# Design review: a minibinder against a lipocalin-like protein

The target is a lipocalin-like protein from Flavobacteriaceae.

Target sequence: MKILGLNFFLGLTMAMAIQSCDNDDDGKGQENDITGQWHLYQRFDGDGIDPVDNGKTLTFTEENNFIDSFLPDCQGTFSMDNDTITIDMPCKDEPIQYVFSFEEMNLILVELPSTCDEGCYDIYKKK

Starting binder sequence: NDEEYKEILKKIKEKVKEFREIVKEFRKLPKTPENLKEFRETLAEIQQLGQYLFFLKQQVKEGKIPKEYMPTILGYYLDTIDLAVLIERLIN

The predicted pose of the binder on its target:
Amino acid sequence: MKILGLNFFLGLTMAMAIQSCDNDDDGKGQENDITGQWHLYQRFDGDGIDPVDNGKTLTFTEENNFIDSFLPDCQGTFSMDNDTITIDMPCKDEPIQYVFSFEEMNLILVELPSTCDEGCYDIYKKK
Amino acid sequence: NDEEYKEILKKIKEKVKEFREIVKEFRKLPKTPENLKEFRETLAEIQQLGQYLFFLKQQVKEGKIPKEYMPTILGYYLDTIDLAVLIERLIN
């Protein structure tokens, strides 16, 4: 597939220049704030979105602490760049990495490396 | 049109699968100058596909592509980021 490169960064930069006065409403989700508690409630498996029963809760604190509700004795730390979250947990031999995206108040996560050929991801809602 | 969207997404699926196999083979290769050049060229192709998928995602948000395609477009977009990260680790 031959696609001419598109300069999406210019549009994003211009949007940042005007956001401060928009209002104090719930539209501030554009800041992509990971802080808080996120409950796993849906999964896309490449074909459809299905509910997740008894999904875990992930907590990201302002102090960069990370808590997985399924691993209560293994509090870790996290860092973020543009598209990834790296989590260092004392009970794991290697850091855990997620690709992430914010979509309509949801946090979308894919653990690296993905084992799904069809573009699978986990869907978290904020508690 | 619906037939055109399905064909485009089918081609994207095939390309993502192809890139995933290429990255698996790259992990077995030494970091020679020739291999690093190939890693960088493949990374650029993956990033270009990612930019196109981001554009399609925006088209869905603007109502130009039906909403039922959003989960699949998003999934492939995230795949391109995954693959780019994997190659960046091989380069660095």

All structures and outcomes here are predicted, with each effect judged by a computed score and nothing measured in a lab.

1. The first mutant makes two substitutions in the starting binder, Y52R and D79E. Y52, on helix 2, has no stable target contact, while D79, on helix 3, hydrogen-bonds to the backbone of target G119. The score is about level, so the starting design remains the baseline. In a shifted pose, R52 finds no partner, E79 only grazes target S114 and C116, and binder R20 settles against target D117. The G119 hydrogen bond appears dispensable, although the new contact may offset its loss.

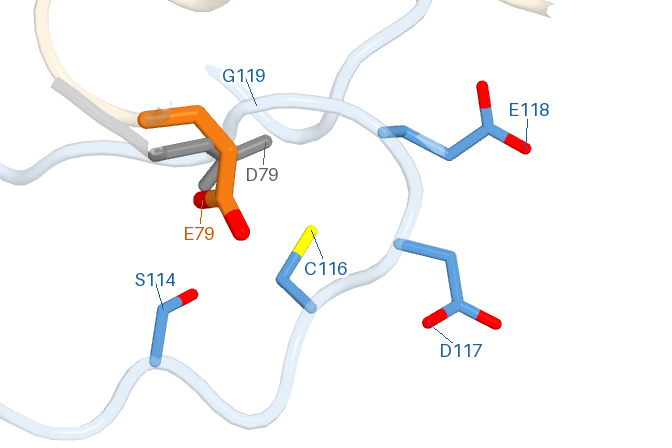
D79E near target S114, C116 and G119, with the old side chain in gray, the new one in orange and target residues in blue. Only one of the repeated predictions is pictured each time, with dashes for its possible hydrogen bonds; the text follows the consensus of the predictions, so the two can differ.

2. L74M and L78F replace two leucines on helix 3. L74 lies against target E103, I108 and Y121, and L78 against target V110 and Y121. This mutant is inferior by the score and is dropped. M74 keeps the same partners and F78 adds target V99, S101 and I108, but the pose moves and binder I81 loses target D83. The larger ring may displace the helix despite touching more residues, though the methionine could also be responsible.

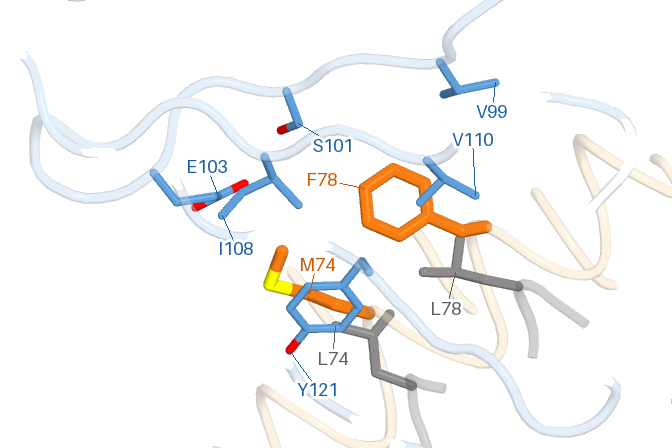
L78F and L74M with target V99, E103, I108, V110 and Y121.

3. Next come R20K, on helix 1, and I81L, on helix 3. R20 brushes target S114, C116 and D117, and I81 rests on target D83 and V99. By the score the pair is superior, and it becomes the baseline. K20 hydrogen-bonds to the backbone of target C116 and D117, L81 keeps the isoleucine's partners, and a shift in pose brings binder K57 against target E103. Lysine may suit the loop's carbonyls, or leucine may seat the helix better; the two effects are not separated.

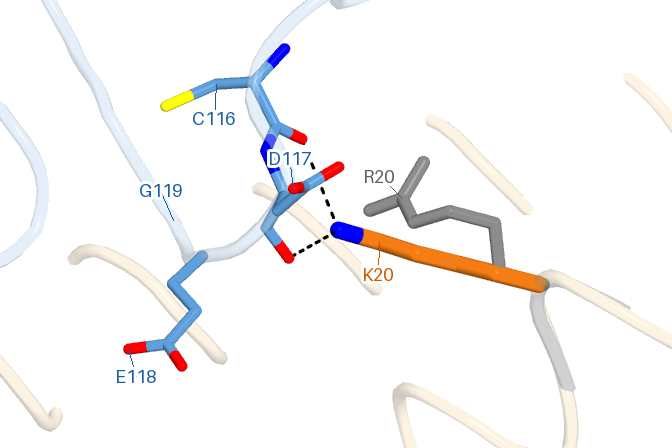
R20K beside target C116 and D117, with the old binder laid onto the new pose.

4. Y52F removes a hydroxyl from a residue with no regular partner, and D79M replaces the aspartate bonded to target G119. The score barely moves, and the baseline stands. F52 stays free, while M79 lies against target E118 and G119 in an altered pose. Binder K20 trades its backbone bond to target D117 for a salt bridge, and binder K13 loses packing with target E118. These gains and losses may roughly cancel.

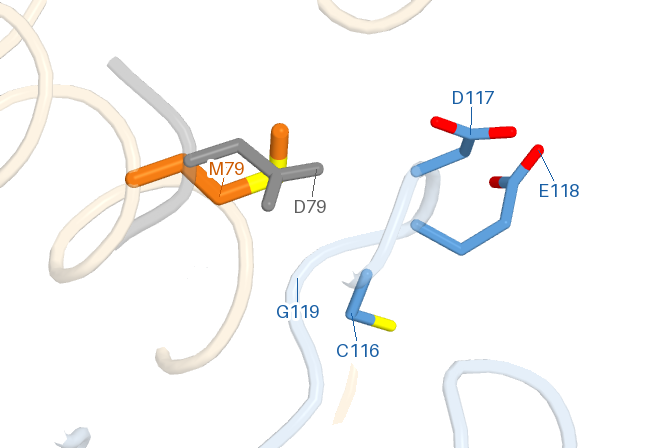
D79M beside the target loop from C116 to G119.

5. L74M is now combined with R89Y. L74 contacts target E103, I108 and Y121, and R89, near the end of helix 3, hydrogen-bonds to target Q97. The result is far inferior by the score and is discarded. Y89 has no lasting contact, and M74 exchanges target I108 for S101. Binder K13 and K57 lose packing, though K57 gains a hydrogen bond to target S101. Losing the Q97 bond and the nonpolar I108 contact could loosen both ends of the helix.

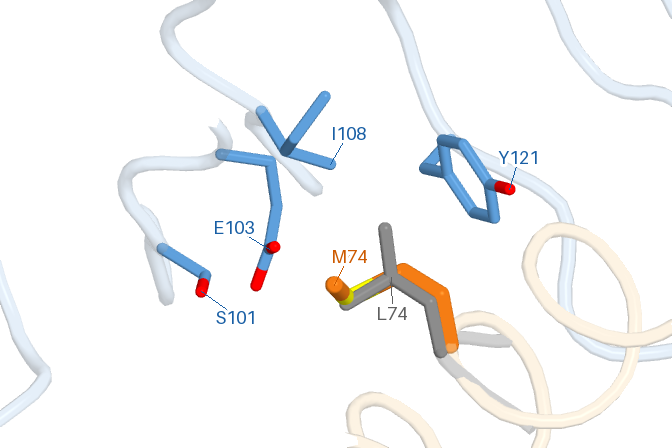
L74M among target S101, E103, I108 and Y121.

6. Y52W and F55E both fall on helix 2, where Y52 has no settled contact and F55 leans on target A15. The mutant scores on a par with the baseline and is not adopted. As the pose shifts, W52 meets target F9 and E55 only skims target L12. One hydrophobic contact may replace another, or this part of the target's N-terminal segment may contribute little.

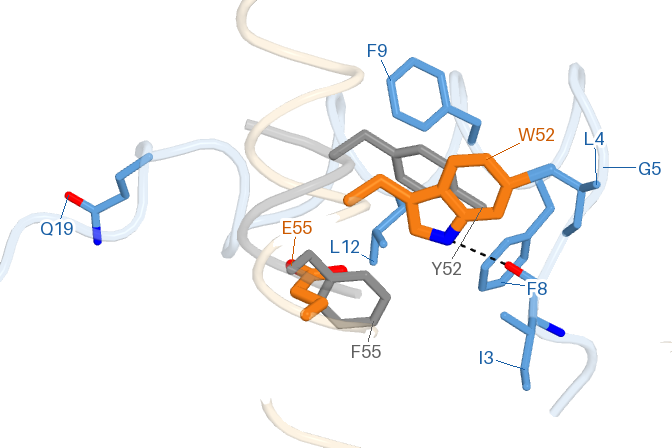
Y52W and F55E with target residues including F8, F9 and L12.

7. L78G and D82E alter the middle of helix 3. L78 sits against target V110 and Y121, while D82 touches target L112 and hydrogen-bonds to the S114 backbone. The score marks this mutant as far inferior, and the baseline is kept. No reliable pose emerges, so new contacts cannot be read. Glycine removes a nonpolar side chain and tends to destabilize helices, a plausible cause, but the longer acid at 82 may contribute.

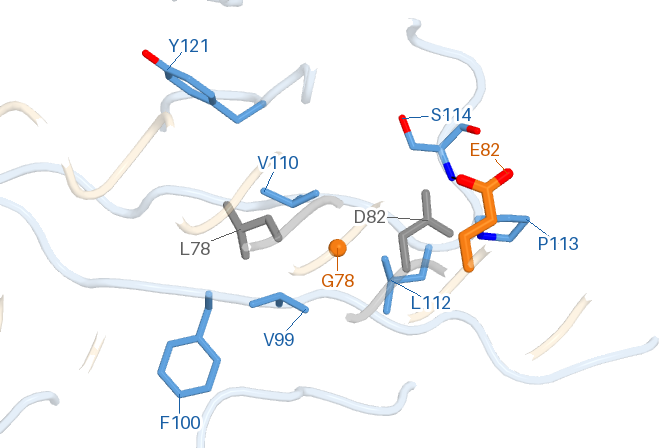
D82E and L78G with target V110, L112, S114 and Y121.

8. L74P replaces the leucine touching target E103, I108 and Y121, and L81K the one touching target D83 and V99. The pair is rejected as far inferior by the score. The binder cannot be placed with confidence. Proline lacks the amide hydrogen used in helical bonding and may distort the start of helix 3, while lysine brings charge toward a nonpolar valine. Either could do harm.

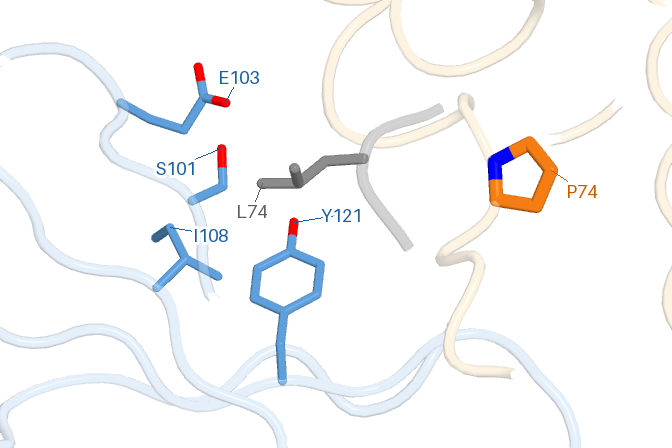
L74P near target E103, I108 and Y121, with the mutant laid onto the earlier design's pose.

9. E45N and Q48K change two helix 2 residues, neither in consistent contact with the target. The score is essentially unchanged, as is the baseline. The pose adjusts, N45 reaches target L4, K48 remains unpaired, and binder K13 loses packing with target E118. Making this stretch more positive seems to offer little.

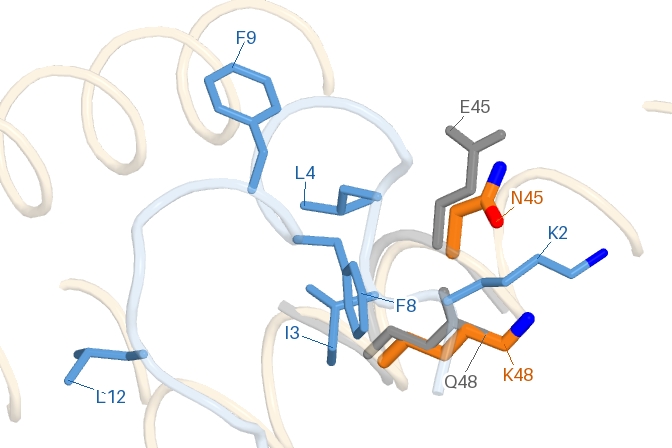
Q48K and E45N near target L4, F8 and F9.

10. E62Q neutralizes a helix 2 residue without a stable partner, and L78A shortens the leucine on target V110 and Y121. This mutant proves far inferior by the score and is set aside. Its predicted pose is too uncertain to interpret. Alanine favors helices, so the result shared with the glycine mutant suggests that lost nonpolar bulk at 78 is the problem, although neither substitution is tested alone.

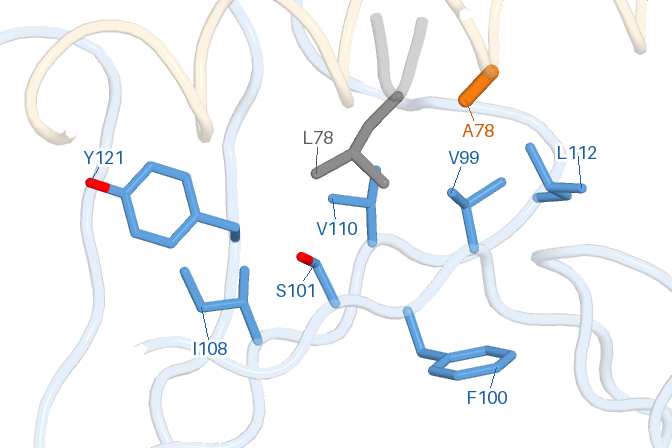
L78A with target V99, I108, V110 and Y121.

11. E41Y and Q48V put more hydrophobic side chains at two helix 2 positions that lack steady contacts. The score shows no real difference, and neither is retained. Both new residues remain unengaged, the pose shifts, and binder K13 loses its packing against target E118. Added hydrophobicity presumably gains nothing without a surface to cover.

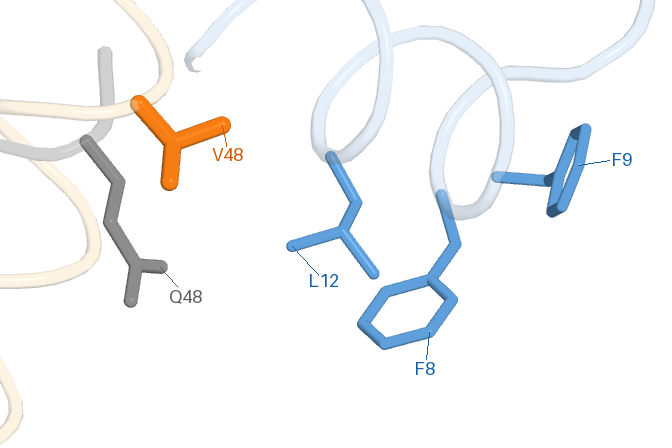
Q48V with target F8, F9 and L12.

12. Q48I and E62T also replace helix 2 residues with no regular target partner. The mutant roughly ties with the baseline, which stays. In the shifted pose I48 meets target F8, T62 grazes target D22 and binder F55 reaches target M14, while binder K13 loses packing with target E118. The new contacts may be too peripheral to matter, or may just balance that loss.

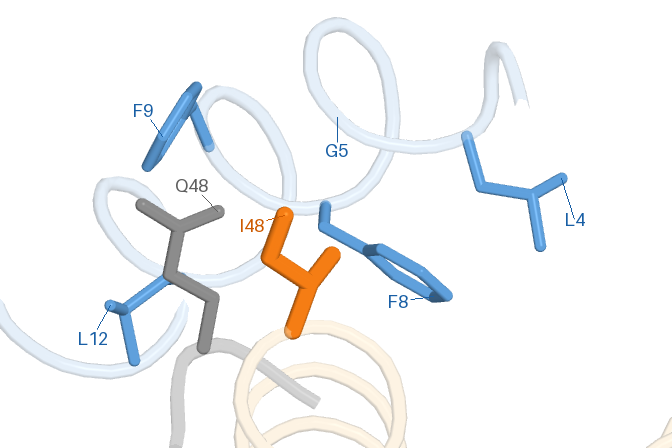
Q48I near target L4, F8, F9 and L12.

13. K15L replaces a helix 1 lysine that brushes target K2, and R89K replaces the arginine bonded to target Q97. This mutant is superior by the score, and both substitutions enter the baseline. L15 nestles against target L6 and F9, and K89 preserves the Q97 bond. With the change in pose, binder E18 and F19 reach target I3, and F19 also meets target L6. A nonpolar patch for the target's N-terminal segment may explain the gain, but K89 could share the credit.

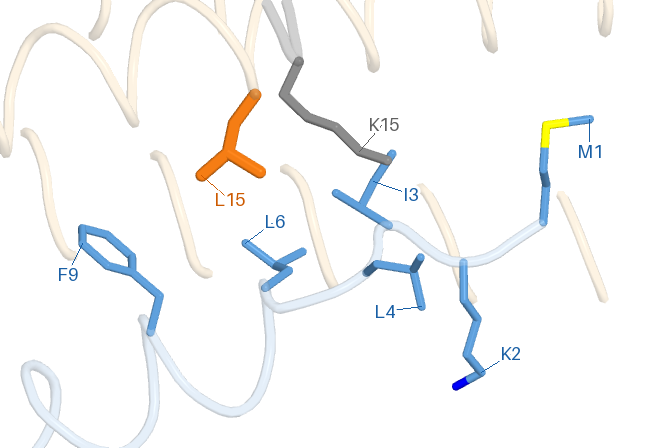
K15L with target K2, I3, L6 and F9.

14. T72V and L81K lie on helix 3, where T72 lightly touches target F44 and L81 contacts target D83 and V99. By the score the mutant is inferior, so it is not kept. V72 behaves much like the threonine, and K81 keeps both partners while adding a salt bridge to target D83. The contacts alone do not explain the decline. Partly burying a charge beside target V99 may cost more than the bridge returns.

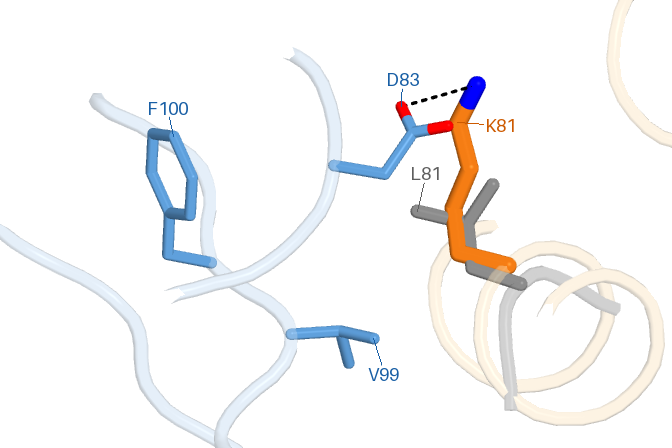
L81K beside target D83, V99 and F100.

15. E62G removes a side chain that skims target N23, and L81M replaces the leucine on target D83 and V99. The baseline holds, as this pair is inferior by the score. G62 has no stable contact, M81 keeps the same neighbors, and binder E38 loses packing with target M1. Flexible methionine may fit less snugly than leucine, or glycine may weaken helix 2; the contacts do not settle it.

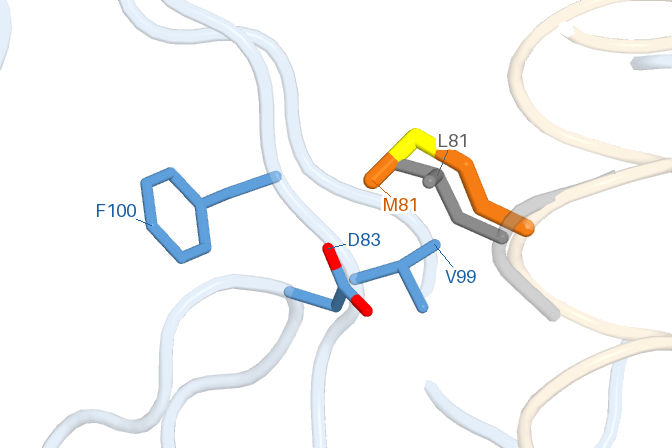
L81M beside target D83, V99 and F100.

16. E38L and Y52S alter residues that now face the target's N-terminal segment. E38 touches target M1 and hydrogen-bonds to its backbone, and Y52 lies against target F9, L10 and T13. The score is comparable, leaving the baseline in place. The pose moves, L38 disengages, and S52 only brushes target F9 and T13. Binder E18, F19 and I22 also lose contacts with target I3 or L6. Shedding so much without penalty suggests that these contacts carry little weight.

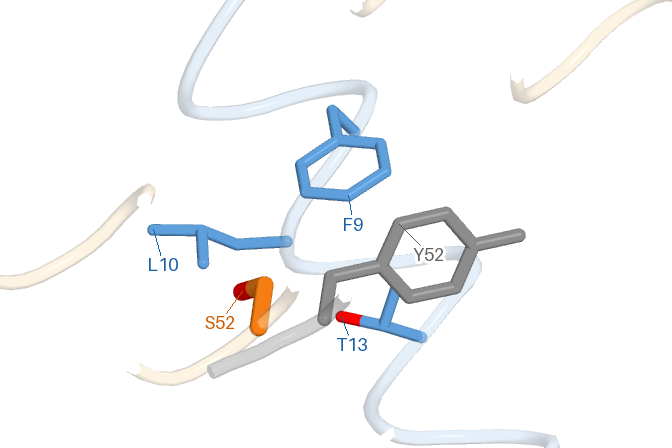
Y52S with target F9, L10 and T13.

17. K20E reverses the charge of the lysine bonded to the target D117 backbone, and L49F enlarges a helix 2 residue that grazes target L10. The mutant comes out inferior by the score and is dropped. E20 makes only glancing contact with target D117, and F49 has no partner. Binder E38 loses its bond to target M1, and binder Y52 loses target F9. Glutamate cannot donate the lysine's hydrogen bond and is probably repelled by the acidic loop, though F49 may contribute.

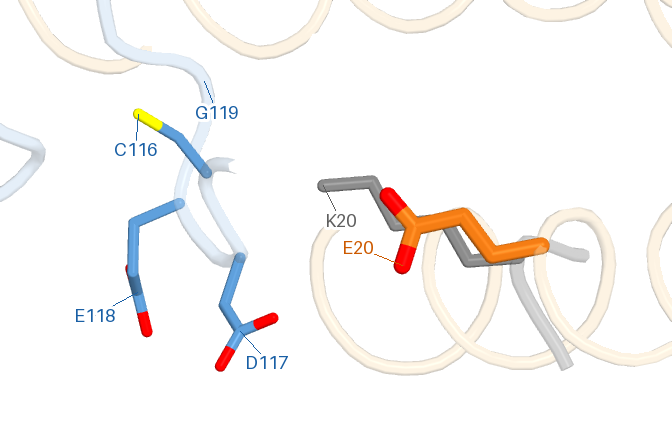
K20E beside target C116, D117, E118 and G119.

18. E18T changes a helix 1 residue resting on target I3, and Y52T replaces the ring against target F9, L10 and T13. The two designs are about equal by the score, and the baseline carries on. T18 has no persistent contact, and T52 retains only target T13. Again, these N-terminal contacts appear expendable.

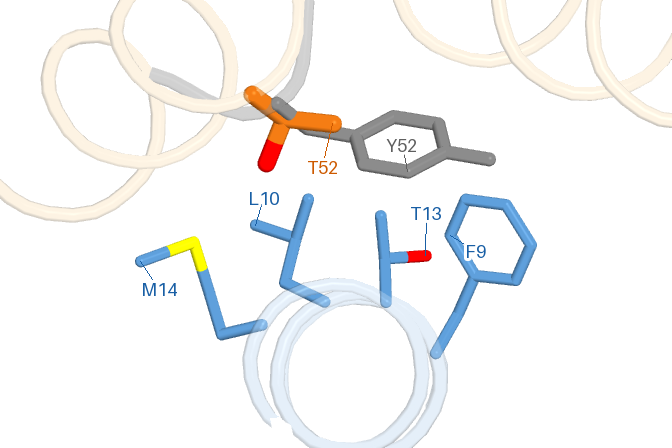
Y52T with target F9, L10, T13 and M14.

19. D79M and D82V replace two acids on helix 3. D79 hydrogen-bonds to the target G119 backbone, while D82 bonds to the target S114 backbone and touches L112. The score rates this mutant superior, and it becomes the baseline. V82 fits against target V99, V110 and L112, while M79 only skims target S114, C116 and G119. Binder K20 swaps its backbone bond to target D117 for a salt bridge, and binder E38 loses packing with target M1. Since D79M makes little difference in mutant 4, valine covering the nonpolar patch is the likelier cause, although the backgrounds differ.

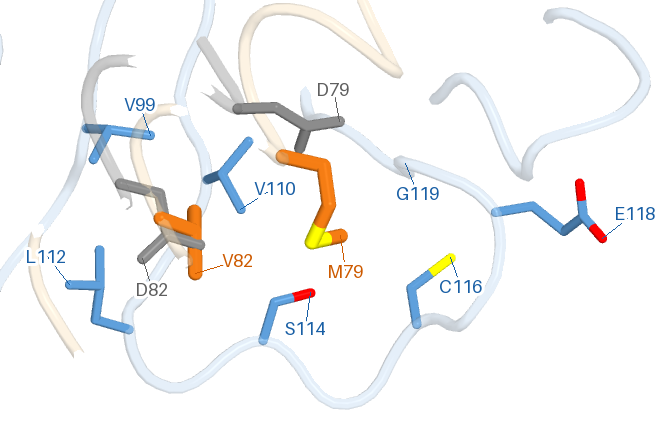
D82V and D79M with target V99, V110, L112, S114 and G119.

The best design is mutant 19, which carries K15L, R20K, D79M, I81L, D82V and R89K. It is far superior to the starting design by the score, and its interface is predicted with confidence.

Final binder sequence: NDEEYKEILKKIKELVKEFKEIVKEFRKLPKTPENLKEFRETLAEIQQLGQYLFFLKQQVKEGKIPKEYMPTILGYYLMTLVLAVLIEKLIN

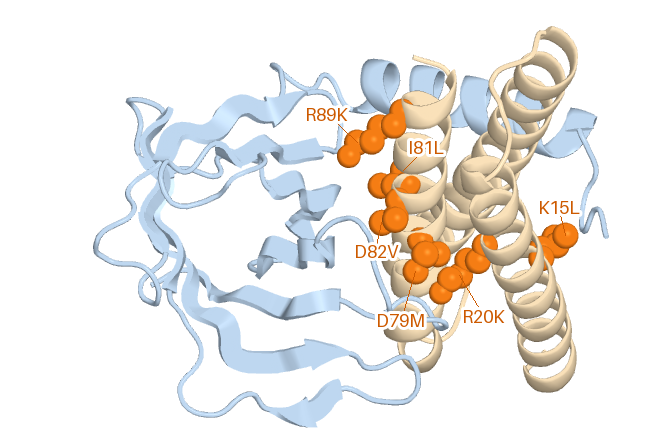
The final complex, with the target in pale blue, the binder in pale orange and side chains that differ from the start as orange spheres.

The predictions favor a nonpolar face of helix 3 laid across the target's strands. Binder P71 meets target F44 and I49 and makes a backbone hydrogen bond to Y121. Binder L74, L78, L81, V82 and V85 together cover target V99, I108, V110, L112 and Y121. Medium-sized aliphatic side chains appear to suit this surface: leucine at 74, 78 and 81, and valine at 82. Every mutant contains two substitutions, so these individual preferences are inferences.

Around that core, the predictions favor positive residues that can donate hydrogen bonds. Binder K13 and K20 engage target E118 and D117, binder K57 and K61 pair with target E103, and lysine or arginine at binder position 89 reaches target Q97. Leucine at binder position 15 may help, but other contacts with the target's N-terminal segment come and go with little effect. Binder positions 48, 52 and 79 tolerate varied side chains.

The changes to avoid, on these predictions, are shrinking or enlarging binder L78, placing methionine or proline at 74, placing lysine or methionine at 81, putting an acid at 20, and giving up the hydrogen bond at 89.